Fitting a nanobody to a LexA family protein

A tyrosine on a beta strand is the landmark of this site on a LexA family protein from Lactobacillus delbrueckii. Nearby lie a glutamate on a helix and a phenylalanine in a loop.

Target sequence: MVDKAKVISIPILGTIACGKPIFSEENYEGHLNKVYFGDPPTGELFALTCQGDSMAPYILDGDKVIVRKQETVENDEIAAVLINNEATLKTVKYVGDKTLLIPKNDAYDPLVLTPDNQNQVLGKVVSIIRDI

Starting nanobody (VHH): QVQLVESGGGSVQAGGSLRLSCAASGSLSDFPWMGWYRQAPGKQRELVAAIFASILTGYADFVKGRFTISRDNAKNTVYLQMNSLKPEDTAVYYCKALRPDEENPGSKLDYWGQGTQVTVSS

Predicted starting complex, target first:
Amino acid sequence: MVDKAKVISIPILGTIACGKPIFSEENYEGHLNKVYFGDPPTGELFALTCQGDSMAPYILDGDKVIVRKQETVENDEIAAVLINNEATLKTVKYVGDKTLLIPKNDAYDPLVLTPDNQNQVLGKVVSIIRDI
Amino acid sequence: QVQLVESGGGSVQAGGSLRLSCAASGSLSDFPWMGWYRQAPGKQRELVAAIFASILTGYADFVKGRFTISRDNAKNTVYLQMNSLKPEDTAVYYCKALRPDEENPGSKLDYWGQGTQVTVSS
Repeated sequence: MVDKAKVISIPILGTIACGKPIFSEENYEGHLNKVYFGDPPTGELFALTCQGDSMAPYILDGDKVIVRKQETVENDEIAAVLINNEATLKTVKYVGDKTLLIPKNDAYDPLVLTPDNQNQVLGKVVSIIRDI
Repeated sequence: QVQLVESGGGSVQAGGSLRLSCAASGSLSDFPWMGWYRQAPGKQRELVAAIFASILTGYADFVKGRFTISRDNAKNTVYLQMNSLKPEDTAVYYCKALRPDEENPGSKLDYWGQGTQVTVSS
């Protein structure tokens, strides 16, 4: 017996060149439809279009990631984080009272979050979508 | 057919406050992106604030912490709370909503309200 397929419409919040805020209307890129067999991910979902190579080779330039909205993530999970009006993807590591944001690409340095930083965790990356 | 209706504009002295409302004729869950624009006479329309889904807000630099955008999906309404108003804030304020174009994936449809006048006196 084949499980019922469910189609979920997921809005795309990309990044745009020229330093415009992530929330500008140009950065809202429409939607994608994702087919799930069985239960779709819980919670509110959105997609990001990835730019750059800080998560290479795991997540590449041009990939889309599906993010589940949540205010925190667990150790070693990949989070979408808003830093200075730019969305970025990082692996999260908690060390004592500090939160480290660790890129997958060794060419980039980790970032340290403190309560005084102007950063926002947007949610957990739950899927990567890559067209070849 | 979606209609957006702004309200809450008016005249106020500098330093005062106004709360703008944008009521939608349809469900706000259909509009992942909503924003407020303003247009002063002889100037181009400019983005003031935007809210993406129920989670992400952004503001133009000239807001400087004075305005707050919010949405109430139960009332199908988006708000702009405007505090510490200055004469430079005098403009017609417009609500804008974006939704996915179901017939053309990757595209979006936009809807504008008619505008509400805000006038700030010295």

Numbering runs sequentially along each chain, without an antibody scheme. All structures and shifts in binding described here are computed, and none has been checked by experiment. Each design is compared with the baseline, the best so far, and all mutations are in the binder.

1. Q: Pro100 in CDR3 rests against the target's His31. What does P100E do? A: The modelled interaction gets stronger, and this becomes the baseline. Glu100 touches target Gly30 and hydrogen-bonds to the backbone and side chain of His31, probably supplying polar contacts that proline cannot.

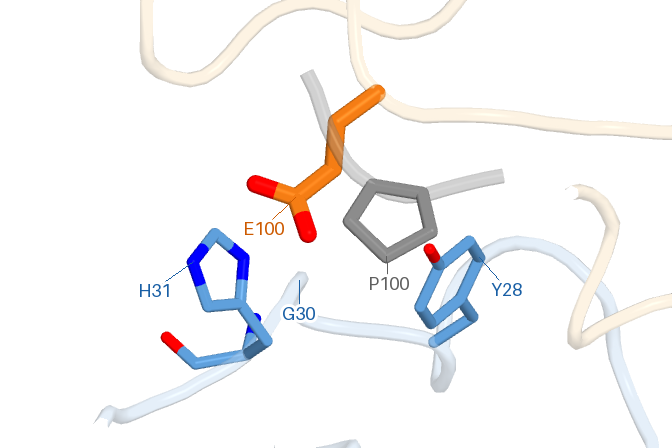
P100E, with the old side chain gray, the new one orange, and target Tyr28, Gly30 and His31 blue. Each close-up shows one of several predicted models, with close polar atoms joined by dashes; the text goes by what most predictions agree on, which may be fewer bonds.

2. Q: Arg99 in CDR3 only grazes target Tyr28. How does R99W fare? A: It is predicted to bind far worse and is dropped. No reliable bound structure emerges, and arginine's slight contact does not explain the loss.

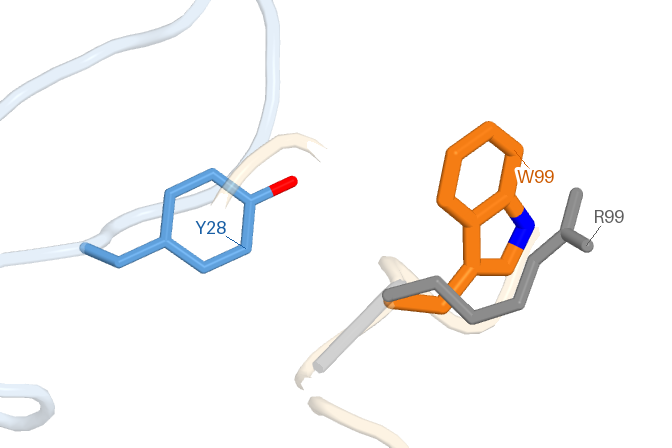
R99W beside target Tyr28.

3. Q: Pro32 in CDR1 lies against target Tyr28, which Arg99 brushes. What about P32D with R99W? A: The pair is predicted to be harmful, so the baseline stands. Its placement is uncertain, but the setback is milder than with R99W alone, hinting that aspartate partly compensates.

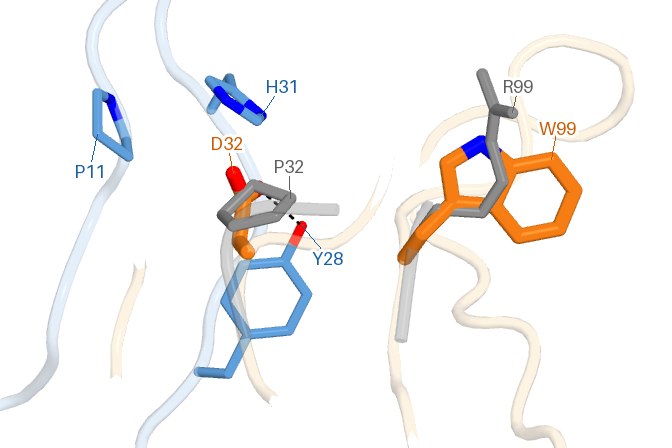
P32D and R99W with target Pro11, Tyr28 and His31.

4. Q: Lys96 in CDR3 forms a salt bridge with target Glu25. What follows from K96N? A: The design is predicted to bind more weakly and is set aside. It cannot be placed with confidence, but short, neutral asparagine presumably forfeits the charge pairing.

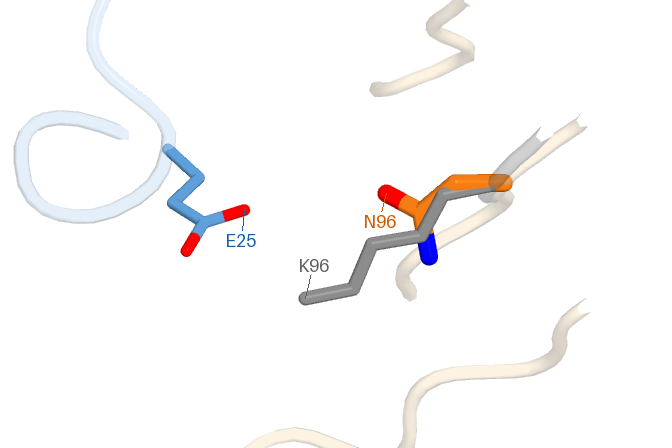
K96N beside target Glu25.

5. Q: Leu98 in CDR3 nestles against target Glu25 and Tyr28. What happens with L98S? A: The modelled interaction gets much weaker, so leucine stays. The new contacts are unresolved, though small, polar serine would likely leave a gap beside the tyrosine ring.

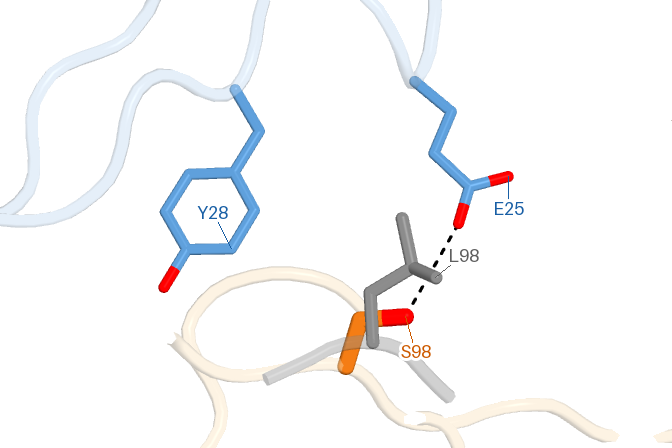
L98S with target Glu25 and Tyr28.

6. Q: In CDR1, Pro32 touches target Tyr28, while Trp33 meets Glu25 and Tyr28 and hydrogen-bonds to the Phe23 backbone. How do P32F and W33N fare together? A: This design is predicted to bind worse and is discarded, with no dependable pose. Losing tryptophan's broad ring is a plausible cause, but the mutations cannot be judged separately.

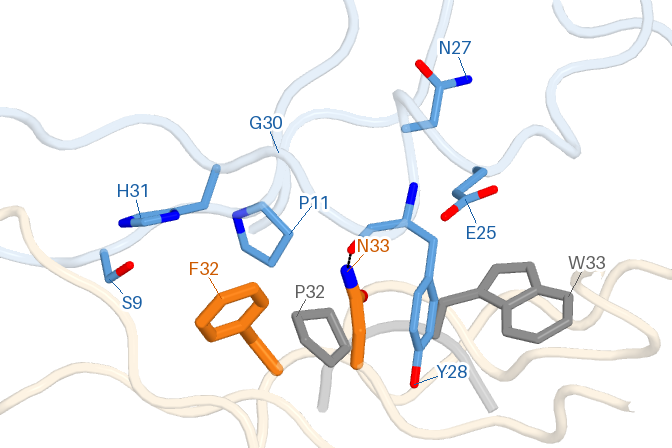
P32F and W33N amid target residues including Glu25, Tyr28 and His31.

7. Q: In CDR2, Phe52 contacts target Leu13, Phe23 and Tyr28, and Ala53 skims Glu44. What comes of F52P with A53F? A: The pair is predicted to bind more tightly and joins the baseline. Pro52 keeps the Leu13 and Phe23 contacts, while Phe53 covers target Pro11, Leu13 and Tyr28. Binder Glu100 gains a backbone hydrogen bond to Tyr28, though binder Ile55 loses its packing against target Lys69. Together, the mutations may fit this hydrophobic patch more closely.

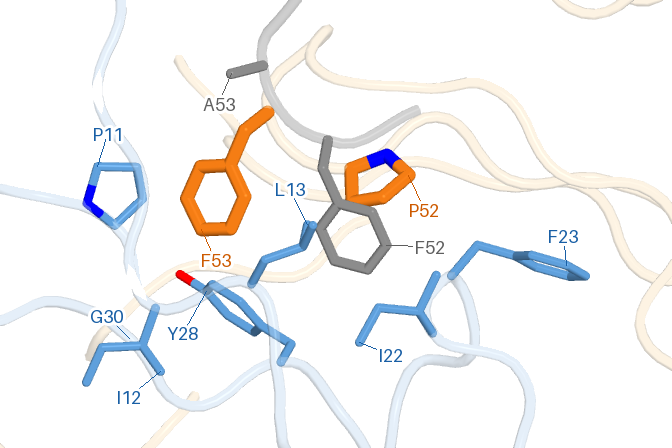
F52P and A53F with target residues including Pro11, Leu13, Phe23 and Tyr28.

8. Q: Binder Glu100 touches target Gly30, hydrogen-bonds to His31 and uses its own backbone to bond with Tyr28. What does E100M do? A: It is predicted to be helpful and is carried forward. Met100 gives up the His31 bonds, keeps the backbone bond and lies along target Tyr28, Glu29 and Gly30, while binder Phe53 now reaches Gly30 and His31. Packing along the strand apparently outweighs the lost polar contacts.

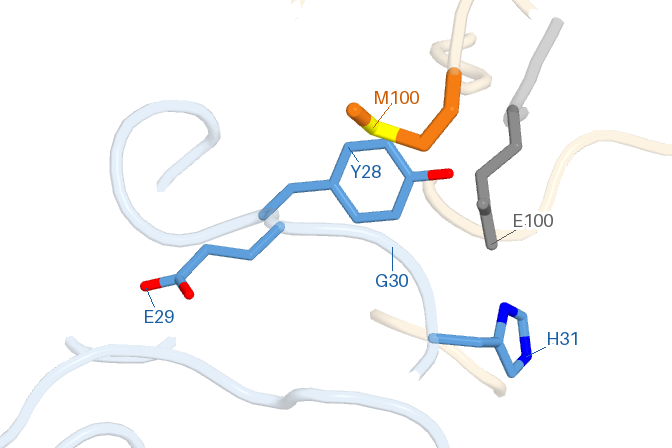
E100M alongside target Tyr28, Glu29, Gly30 and His31.

9. Q: In CDR1, Ser29 has no lasting target contact, and Pro32 sits against target Tyr28 and His31. What about S29F with P32D? A: The modelled interaction gets stronger, and both enter the baseline. Asp32 hydrogen-bonds to Tyr28, framework Asp61 gains a bond to target Gln118, and binder Phe29 finds no steady partner. A carboxylate suits tyrosine's hydroxyl, but either mutation could contribute.

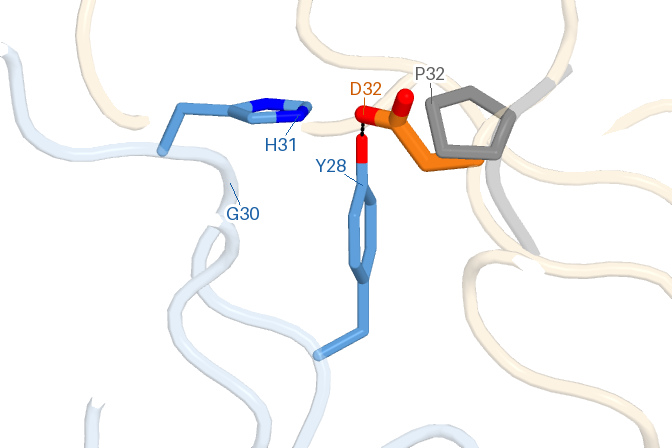
P32D with target Tyr28, Gly30 and His31.

10. Q: The binder's Leu28 in CDR1 makes no sustained target contact, and Arg99 just brushes the target's Tyr28. How do L28I and R99W fare? A: They are predicted to be very harmful, and neither is kept. Neither new residue adds a contact. Binder Met100 touches target Glu29, but binder Lys108 loses its hydrogen bond to the Tyr28 backbone. Since R99W also fares poorly alone, tryptophan may be distorting CDR3.

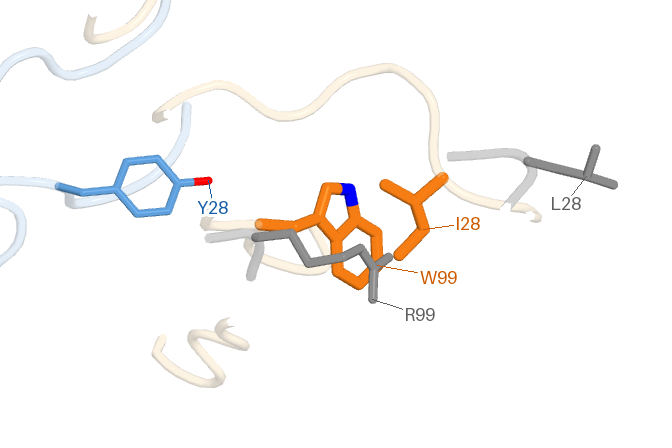
L28I and R99W with target Tyr28.

11. Q: Ala50 in CDR2 abuts target Phe23. What is the effect of A50I? A: Alanine stays, as the design is predicted to bind much more weakly. No trustworthy complex emerges, perhaps because branched isoleucine needs more room than the ring allows.

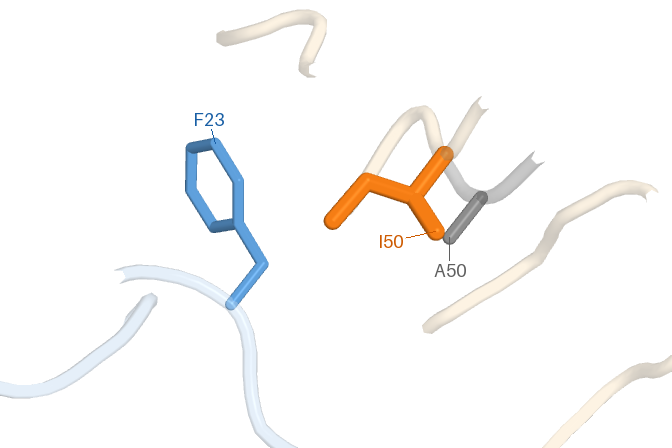
A50I beside target Phe23.

12. Q: Binder Pro52 contacts target Leu13 and Phe23, while Lys108 in CDR3 leans on Tyr28 and hydrogen-bonds to the backbones of Glu25 and Tyr28. What happens with P52W and K108W? A: The modelled interaction gets far weaker, and the baseline is unchanged. The pose is uncertain, and either crowding by the large rings or loss of lysine's bonds could be responsible.

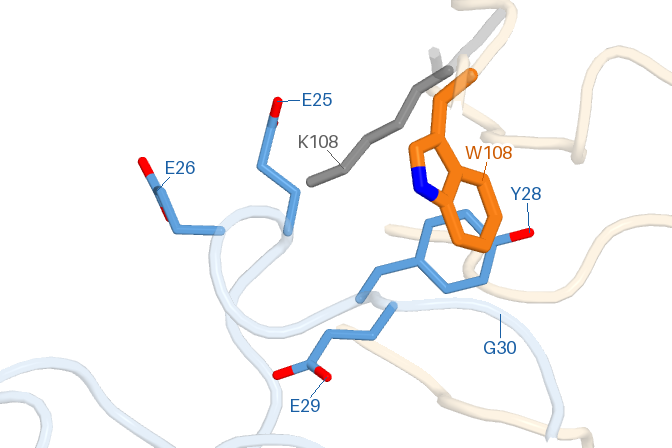
K108W, laid onto the baseline's pose, near target residues including Glu25 and Tyr28.

13. Q: Gly58 in CDR2 scarcely reaches target Phe23. What does G58D bring? A: It is predicted to bind far worse and is left behind. Without a reliable pose the cause is unclear, though aspartate may force bulk and charge against a nonpolar ring.

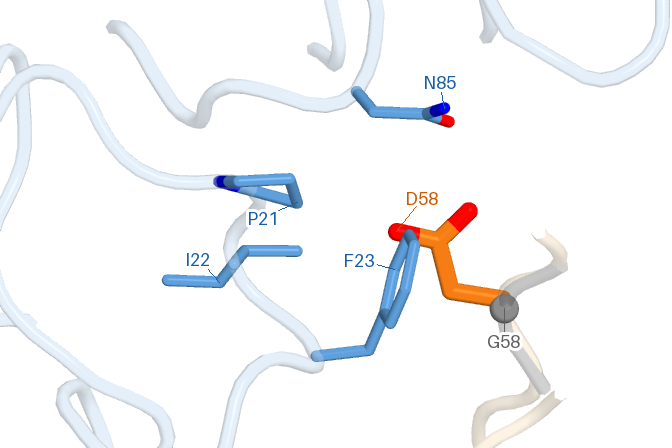
G58D, laid onto the baseline's pose, with target Pro21, Ile22, Phe23 and Asn85.

14. Q: Binder Asp32 touches and hydrogen-bonds to target Tyr28. How does D32T compare? A: The design is predicted to bind more weakly, so aspartate remains. Thr32 hardly meets Tyr28. The binder also loses Phe53's contact with His31, Asp61's bond to Gln118 and Lys96's packing against Glu25. Binder Phe31 gains contacts with target Ser9, Pro11 and Tyr28, but these seem insufficient to compensate.

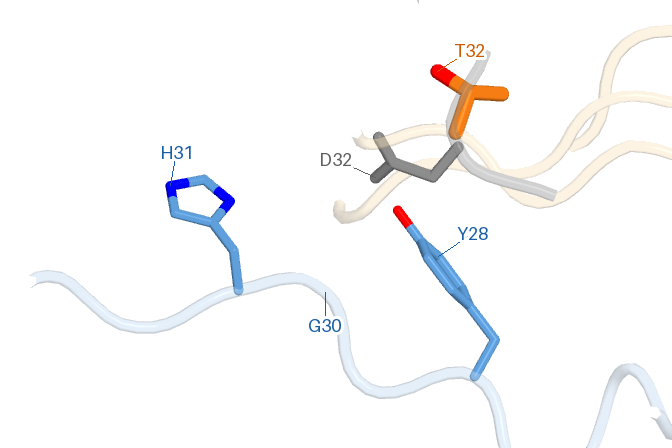
D32T with target Tyr28, Gly30 and His31.

15. Q: In CDR2, Pro52 meets target Leu13 and Phe23, while Ile55 touches Pro11 and Phe46 and hydrogen-bonds through its backbone to Lys69. What about P52E with I55L? A: The pair is predicted to be very harmful and is not kept. No convincing placement results. A charge in the hydrophobic patch is a likely problem, although leucine's different shape may also matter.

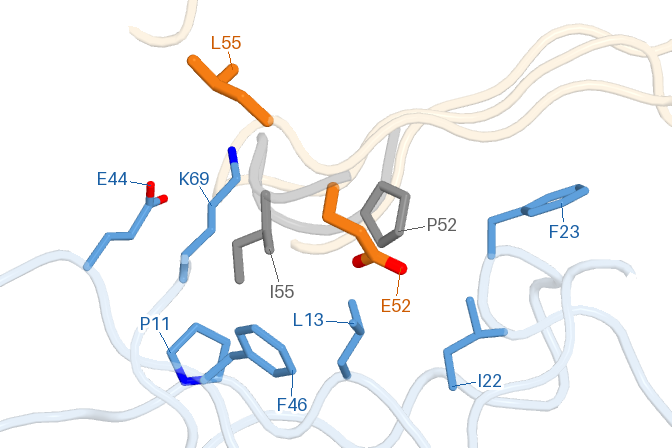
P52E and I55L, laid onto the baseline's pose, with target residues including Pro11, Leu13, Phe23, Phe46 and Lys69.

The best overall is design 9, carrying S29F, P32D, F52P, A53F and P100M. It is predicted to bind far better than the start, with moderate confidence in its modelled interface.

Final sequence: QVQLVESGGGSVQAGGSLRLSCAASGSLFDFDWMGWYRQAPGKQRELVAAIPFSILTGYADFVKGRFTISRDNAKNTVYLQMNSLKPEDTAVYYCKALRMDEENPGSKLDYWGQGTQVTVSS

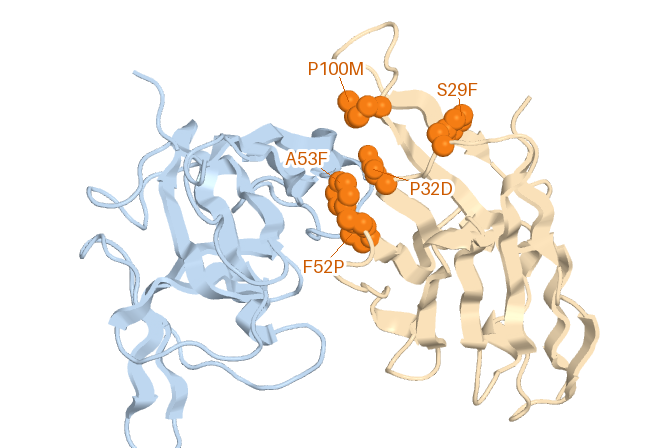
The final complex, with the target pale blue, the binder pale orange and the side chains that differ from the start as orange spheres.

The predictions favor a binder that surrounds the target's Tyr28. Binder Trp33, Phe53, Leu98 and Met100 supply aromatic or aliphatic packing, Asp32 offers a hydrogen-bond acceptor, and Lys108 donates bonds to the target backbone. Target Glu25 is best served by a positive partner, Lys96, alongside a hydrogen bond from framework Tyr37.

Against the target's hydrophobic Pro11, Leu13 and Phe23, the predictions favor nonpolar CDR2 residues of matched size: small Ala50, compact Pro52, aromatic Phe53 and aliphatic Ile55. They disfavor isoleucine at binder position 50, aspartate at 58, threonine in place of Asp32, short polar side chains at 96 or 98, and tryptophan at 99, even though that position hardly meets the target.